Minibinder variants against 2''-aminoglycoside nucleotidyltransferase

The target was bacterial 2''-aminoglycoside nucleotidyltransferase.

Target sequence: MDTTQVTLIHQILAAADERNLPLWIGGGWAIDARLGRVTRKHDDIDLTFPGERRGELEAMVEMLGGRVTEELDYGFLAEIGDELLDCEPAWWADEAYEIAEAPQGSCPEAAEGVIAGRPVRCNSWEAIIWDYFYYADEVPPVDWPTKHIESYRLACTSLGAEKVEVLRAAFRSRYAA

Starting binder sequence: PLYLLYYKKELTPEERKAVLKVIDDISKFLKKKFPNEENIARLDERVKEIEALPDEEVVRQYKKFYRVYKLAARG

Backbone model:
Amino acid sequence: MDTTQVTLIHQILAAADERNLPLWIGGGWAIDARLGRVTRKHDDIDLTFPGERRGELEAMVEMLGGRVTEELDYGFLAEIGDELLDCEPAWWADEAYEIAEAPQGSCPEAAEGVIAGRPVRCNSWEAIIWDYFYYADEVPPVDWPTKHIESYRLACTSLGAEKVEVLRAAFRSRYAA
Amino acid sequence: PLYLLYYKKELTPEERKAVLKVIDDISKFLKKKFPNEENIARLDERVKEIEALPDEEVVRQYKKFYRVYKLAARG
């Protein structure tokens, strides 16, 4: 089940390494990478890419037998075989790539996660949790799909309650009325 | 692509109109998906308030709405 996605992730990252194109695993796979284990089935593969290098990623997707299937306001969707890629840009911000509005350090240079024994770059715990703060601000977590409730809890437990509350205070300060 | 506007402090009238349209579209999507949520019930009022904000604040709201959409649409 996850073996097909794991194989594809490794192929994508190997192809990106050949091009010196940094990619960050995001979303549910980033949580699993940081925990070092697969915690659930994933519907797609979230990728963060250097925004100025989007064309290189698109060409790489085509070389792997895939195609871009949809333009989104935040990025694009692609398919390789039956697998969906959800691709979002990060932009160079002084010393590192950053996802827009995310806490600093969203795209760490070091490979901080592991997927099936392979070190992988992945988005930070703070960036993952920040997206759930956006969601929680509109919809209480009790009303979310189960996968998001579980992922949110795992990420918050992993970062730790004290740091989560500091992060939440920063989020509220950013989006206060 | 509208995501290129994330760092702009000023928008052209065309860009502002496009960003506000996306906010409105996401608002309608959220109202359909979560019809019984109190925060969602107030989205029409909030969208009107957003329409009066300076460009930089409109962009900030656009980023927030799209981040919510990313999770809600695929969950």

All structures and outcomes described here were computed, and none came from a measurement.

The first mutant, K64L, replaced a lysine in binder helix 3 that formed salt bridges with target Asp137 and Glu138 and lay against Tyr134 and Tyr175. K64L was predicted to leave the binder holding the target far less tightly, so the starting design remained the parent. The mutant could not be placed reliably on the target. Leucine cannot pair with carboxylates, and losing those charge pairs was the likely cause.

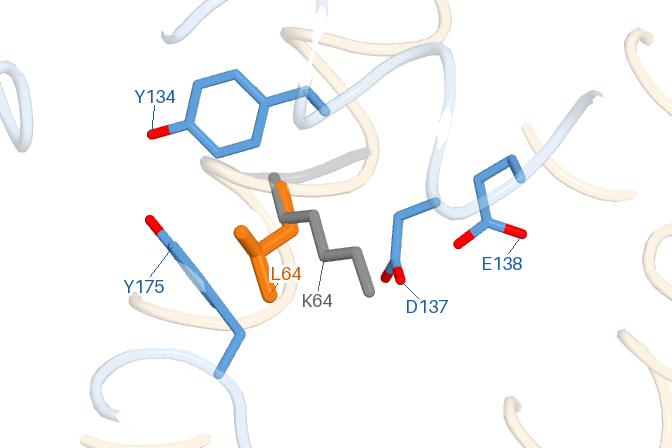
K64L laid onto the parent's pose, with the old side chain gray, the new one orange, and target Tyr134, Asp137, Glu138 and Tyr175 blue. Throughout, dashed lines are the polar contacts of just the one model drawn; only those that persist from model to model count as bonds in the text.

Y7G removed a tyrosine in the binder's N-terminal loop that rested on target Trp91. The predicted affinity was greatly improved, and this mutant became the parent. Gly7 made no lasting contact, and binder Tyr3 and Leu4 lost contacts too, but binder Phe34 and Asn36 reached target Asp143, and binder Arg42 hydrogen-bonded to the target's Glu138 backbone. A smaller, more flexible residue may have let the binder settle better elsewhere.

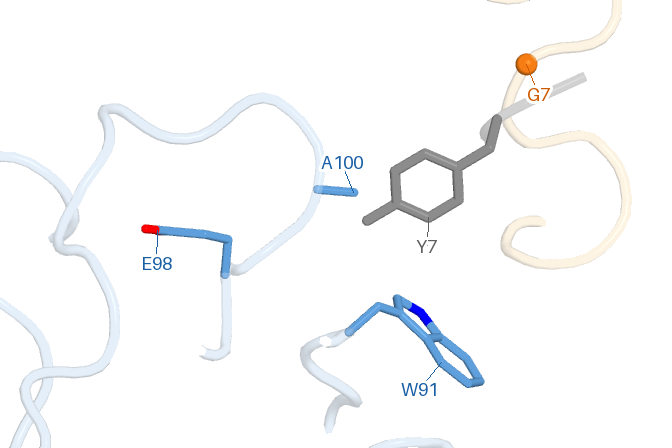
Y7G with target Trp91, Glu98 and Ala100.

Y66N changed a helix 3 tyrosine that leaned on target Asp73 and Tyr74. This mutant's modelled binding was stronger than the parent's, and the edit was carried forward. Asn66 still met target Tyr74, while binder Tyr6 and Val22 gained contact with target Trp91 and Asp73, respectively. The ring may have been too bulky for a close fit against this target loop.

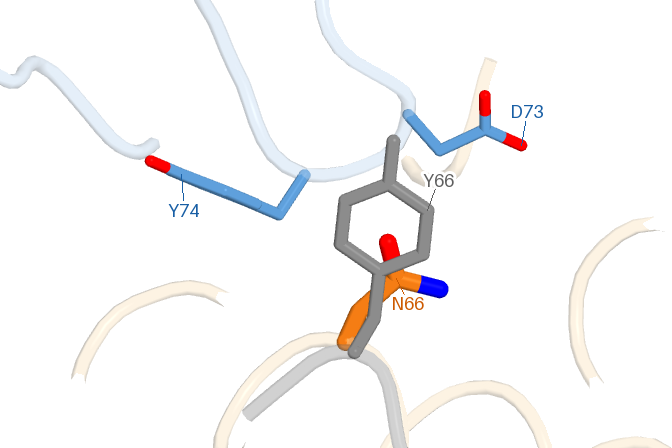
Y66N with target Asp73 and Tyr74.

On the Y7G+Y66N parent, R74Y replaced a helix 3 arginine that paired with target Asp86, hydrogen-bonded to target Tyr74 and touched Leu77 and Leu84. The binder was expected to hold about as tightly as before, and the edit was not kept. The new tyrosine retained only the contact with target Leu77, which suggested that the salt bridge was dispensable in this parent.

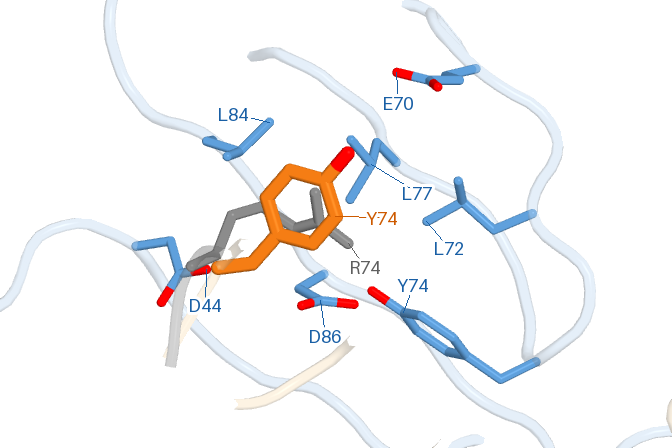
Binder edit R74Y with target Asp44, Glu70, Leu72, Tyr74, Leu77, Leu84 and Asp86.

V22R put a positive charge in helix 1, where valine had touched target Asp73. The computed affinity was essentially unaltered, and the parent was retained. Arg22 formed a salt bridge with that aspartate, while contacts in the binder's N-terminal loop rearranged. The new ion pair may only have repaid the cost of desolvating and ordering a long side chain.

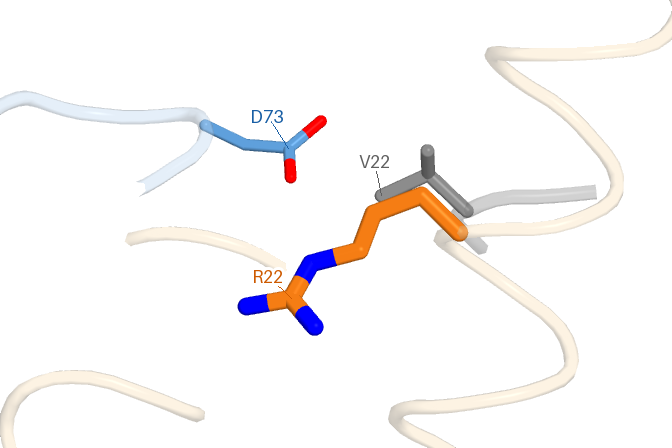
V22R with target Asp73.

L30H altered a helix 1 leucine that only grazed target Glu138 and Val139. Predicted binding for this mutant was far weaker than the parent's, and the edit was dropped. His30 just brushed target Val139, and binder Asn39 lost a hydrogen bond to target Asp143, although binder Lys64 and Leu71 gained contacts. These shifts did not explain so large a loss. A polar ring may have disturbed the binder's own hydrophobic packing.

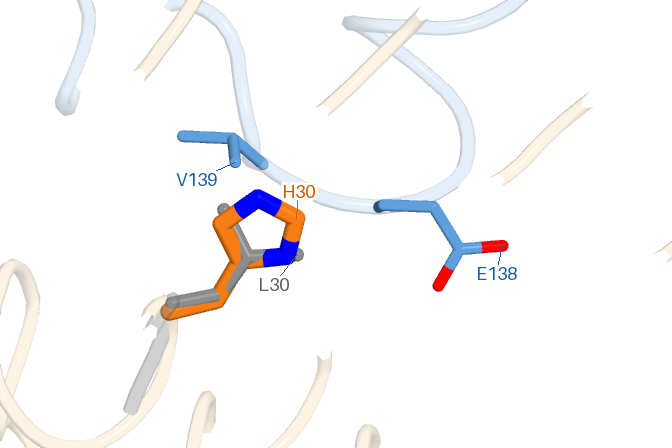
L30H with target Glu138 and Val139.

V68M lengthened a helix 3 side chain that sat against target Tyr134, Tyr135 and Glu138. The edit left the binder holding less tightly in the prediction, so valine stayed. Met68 touched the same residues, and binder Lys70 and Ala72 added contacts with target Glu88 and Tyr135, respectively. The site probably suited a compact side chain better than a long, flexible one, despite the added contacts.

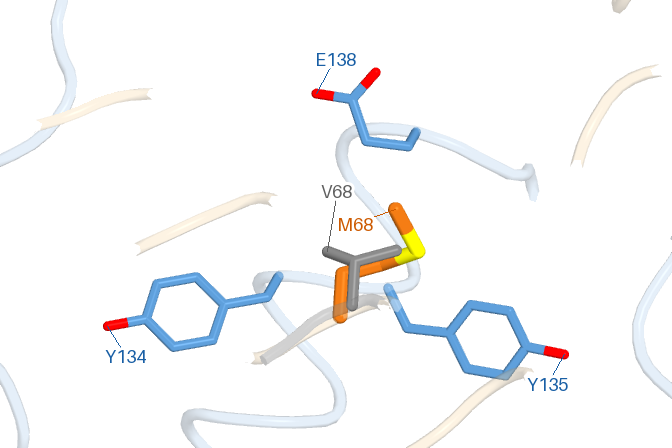
V68M with target Tyr134, Tyr135 and Glu138.

Y6V shortened an N-terminal loop residue that contacted target Trp91 and Ala100. Expected affinity stayed in the same class, and the parent was unchanged. Val6 kept the tryptophan contact but no longer reached the alanine, so the ring's extra reach seemed to contribute little.

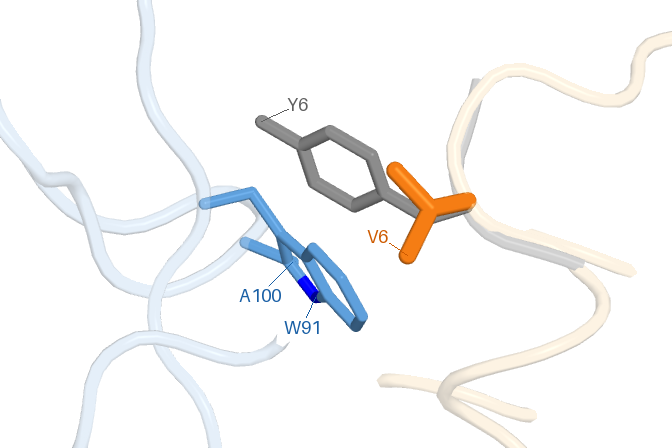
Y6V with target Trp91 and Ala100.

P1N replaced the binder's first residue, a proline at the fringe of target Asp73. This mutant's computed binding was on par with the parent's, and it was set aside. Asn1 only skimmed target Glu71 and Asp73, and binder Tyr6 lost contact with target Trp91. The chain end was probably too loosely engaged to matter.

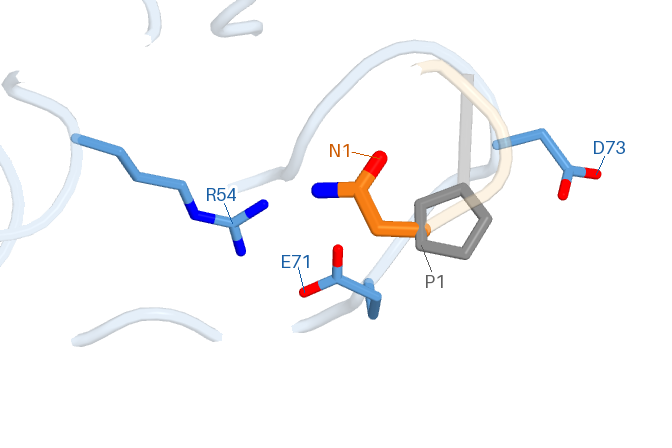
P1N with target Arg54, Glu71 and Asp73.

Y6M exchanged the loop tyrosine lying against target Trp91 and Ala100 for a flexible hydrophobic residue. The binder was predicted to hold about as tightly, and tyrosine was retained. Met6 touched only the tryptophan, and binder Arg46 gained a hydrogen bond to the backbone of target Asp137. As with valine, the result suggested that position 6 did not need an aromatic ring.

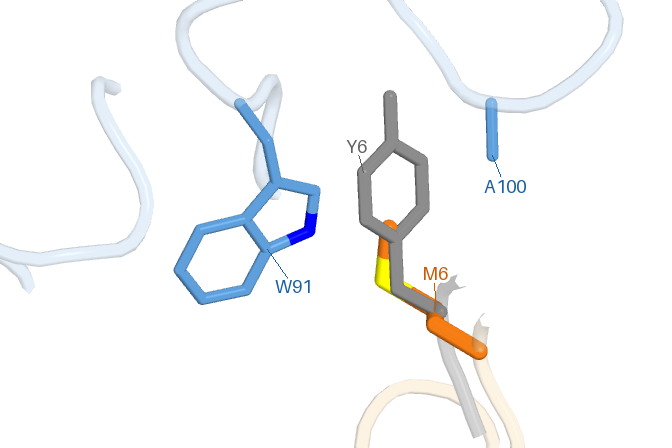
Y6M with target Trp91 and Ala100.

K63N removed the charge from a helix 3 residue that formed a salt bridge with target Glu101. The modelled affinity was about the same, and the edit was not adopted. Asn63 stayed against the glutamate and hydrogen-bonded to it, while binder Tyr6 traded target Trp91 for Glu101. A neutral polar contact apparently served as well as the ion pair.

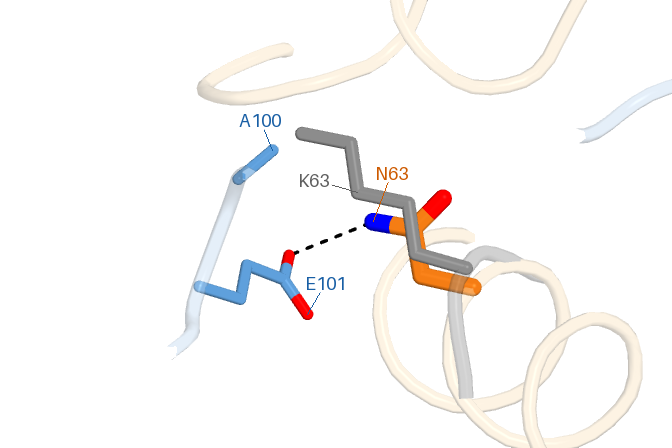
K63N with target Ala100 and Glu101.

L43Q placed an amide in helix 2, where leucine had made only marginal contact with target Glu138. The mutant's predicted binding matched the parent's, so leucine stayed. Gln43 hydrogen-bonded to both the side chain and the backbone of that glutamate, and binder Ala72 met target Tyr135. The new bonds may simply have replaced bonds to water, for little net gain.

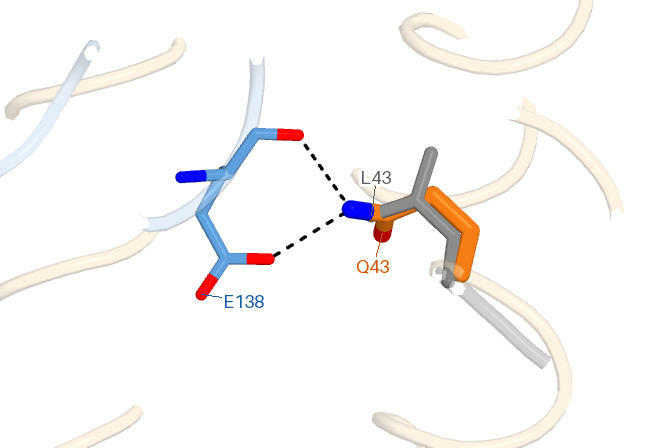
L43Q with target Glu138.

R67T replaced a helix 3 arginine that formed salt bridges with target Glu88 and Asp131 and lay along Tyr134. R67T was predicted to leave the binder holding the target more tightly, and it joined the parent. Thr67 sat against target Asp131 and Tyr134. Binder Tyr3 took over from Leu2 in contacting target Tyr74 and the Asp73 backbone, and binder Tyr6 left target Trp91. A shorter side chain may have seated the helix well enough to outweigh the lost salt bridges.

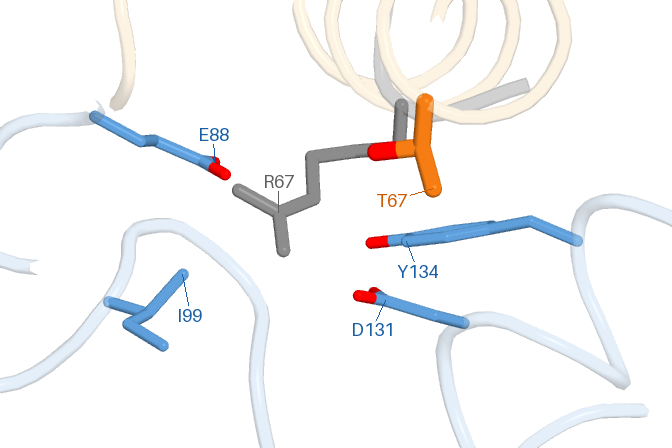
R67T with target Glu88, Ile99, Asp131 and Tyr134.

On the Y7G+Y66N+R67T parent, R46N changed a helix 2 arginine that paired with target Asp137 and Glu138. The computed affinity was severely compromised, and arginine was kept. No dependable placement emerged for the mutant. Asparagine, being short and neutral, probably could not satisfy this acidic pair, which binder Lys64 also engaged.

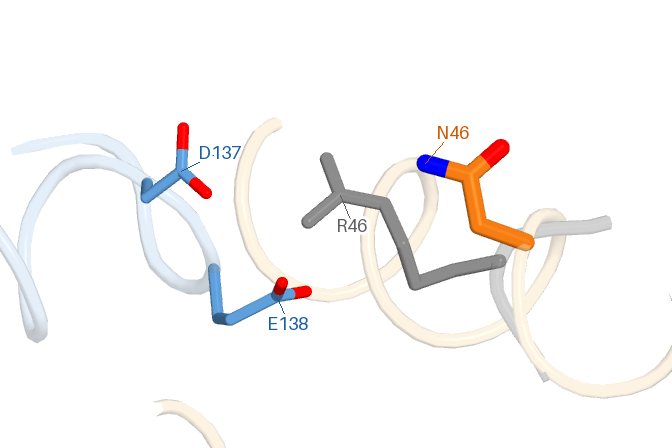
R46N laid onto the parent's pose, with target Asp137 and Glu138.

R42V replaced the arginine one turn earlier in helix 2, which formed a salt bridge with target Glu138 and hydrogen-bonded to its backbone. Modelled binding for this mutant was level with the parent's, and the edit was not kept. Val42 had no persistent target contact, and binder Lys70 lost its salt bridge to target Asp86. New hydrogen bonds may have compensated, from binder Asn39 to target Asp143 and from binder Arg74 to target Tyr74 and Lys147.

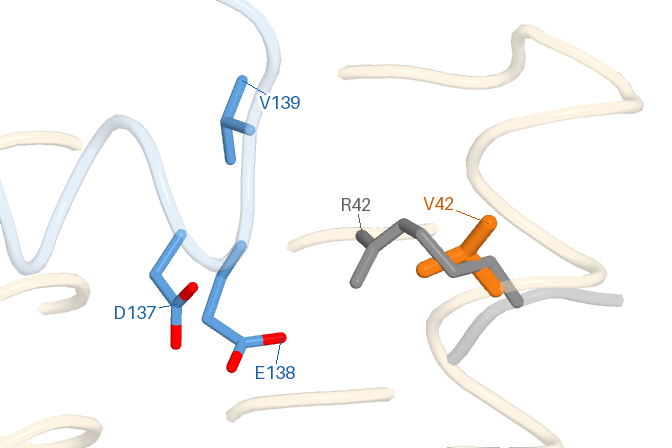
R42V with target Asp137, Glu138 and Val139.

V22A trimmed the helix 1 valine that rested against target Asp73. The binder was expected to hold about as tightly, and the parent stood. Ala22 scarcely reached the aspartate, and binder Tyr62 moved its hydrogen bond from that residue's backbone to its side chain. Together with V22R, this suggested that neither size nor charge mattered much here.

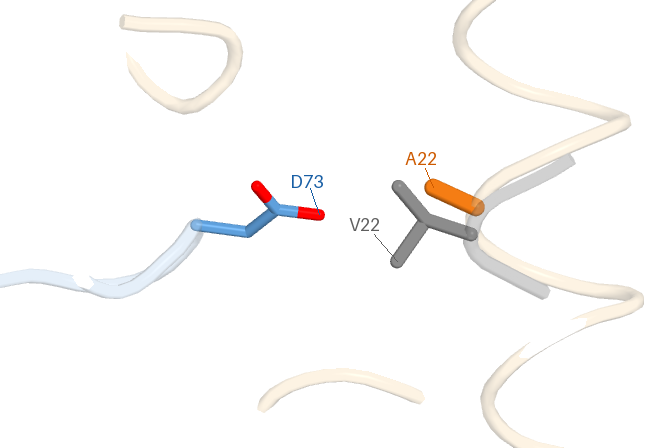
V22A with target Asp73.

N66S shortened the helix 3 asparagine, which in this parent touched target Asp73 and Tyr74. The predicted affinity class was unaltered, and asparagine remained. Ser66 made only glancing contact with both residues. The earlier gain at this position therefore probably came from removing tyrosine's bulk more than from any interaction specific to asparagine.

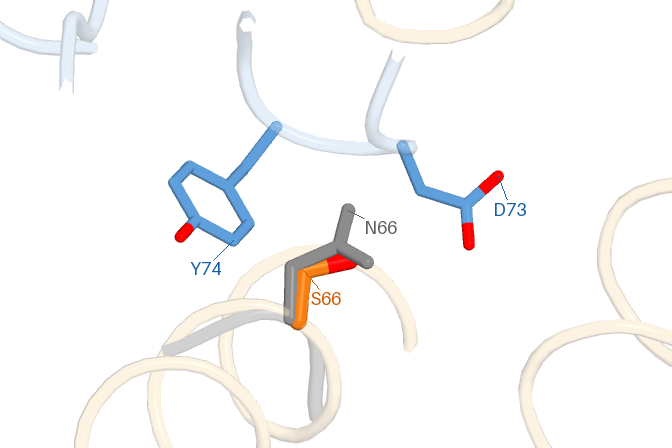
N66S with target Asp73 and Tyr74.

The best design overall was Y7G+Y66N+R67T. It was predicted to bind far better than the starting design, and its interface was modelled with confidence.

Final binder sequence: PLYLLYGKKELTPEERKAVLKVIDDISKFLKKKFPNEENIARLDERVKEIEALPDEEVVRQYKKFNTVYKLAARG

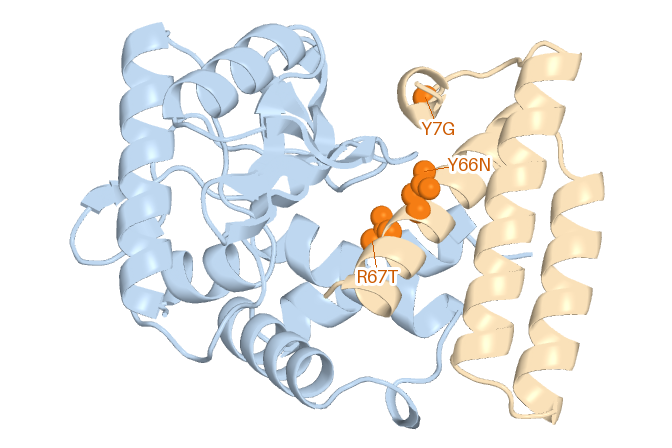
The whole final complex, with the target pale blue, the binder pale orange and the side chains that differ from the start as orange spheres.

The predictions favored a binder that met target Asp137 and Glu138 with long, positively charged side chains at positions 46 and 64. They also favored compact, hydrophobic valine at binder position 68, against target Tyr134 and Tyr135, and leucine at binder position 30, possibly to support the fold. Smaller residues were preferred at three binder sites: glycine at 7, asparagine or serine at 66, and threonine at 67. In the final model, binder Tyr3 lay against target Asp73, Tyr74 and Trp91, binder Lys70 paired with target Asp46, Asp86 and Glu88, and binder Leu71 rested on target Asp131 and Tyr135, although no mutant tested these positions.

Binder positions 1, 6, 22, 42, 43, 63 and 74 tolerated the edits tried, and an added salt bridge at 22 or hydrogen bonds at 43 brought no predicted gain. The predictions argued against removing the charge at 46 or 64, placing histidine at 30, lengthening 68 to methionine, or keeping the large original side chains at 7, 66 and 67.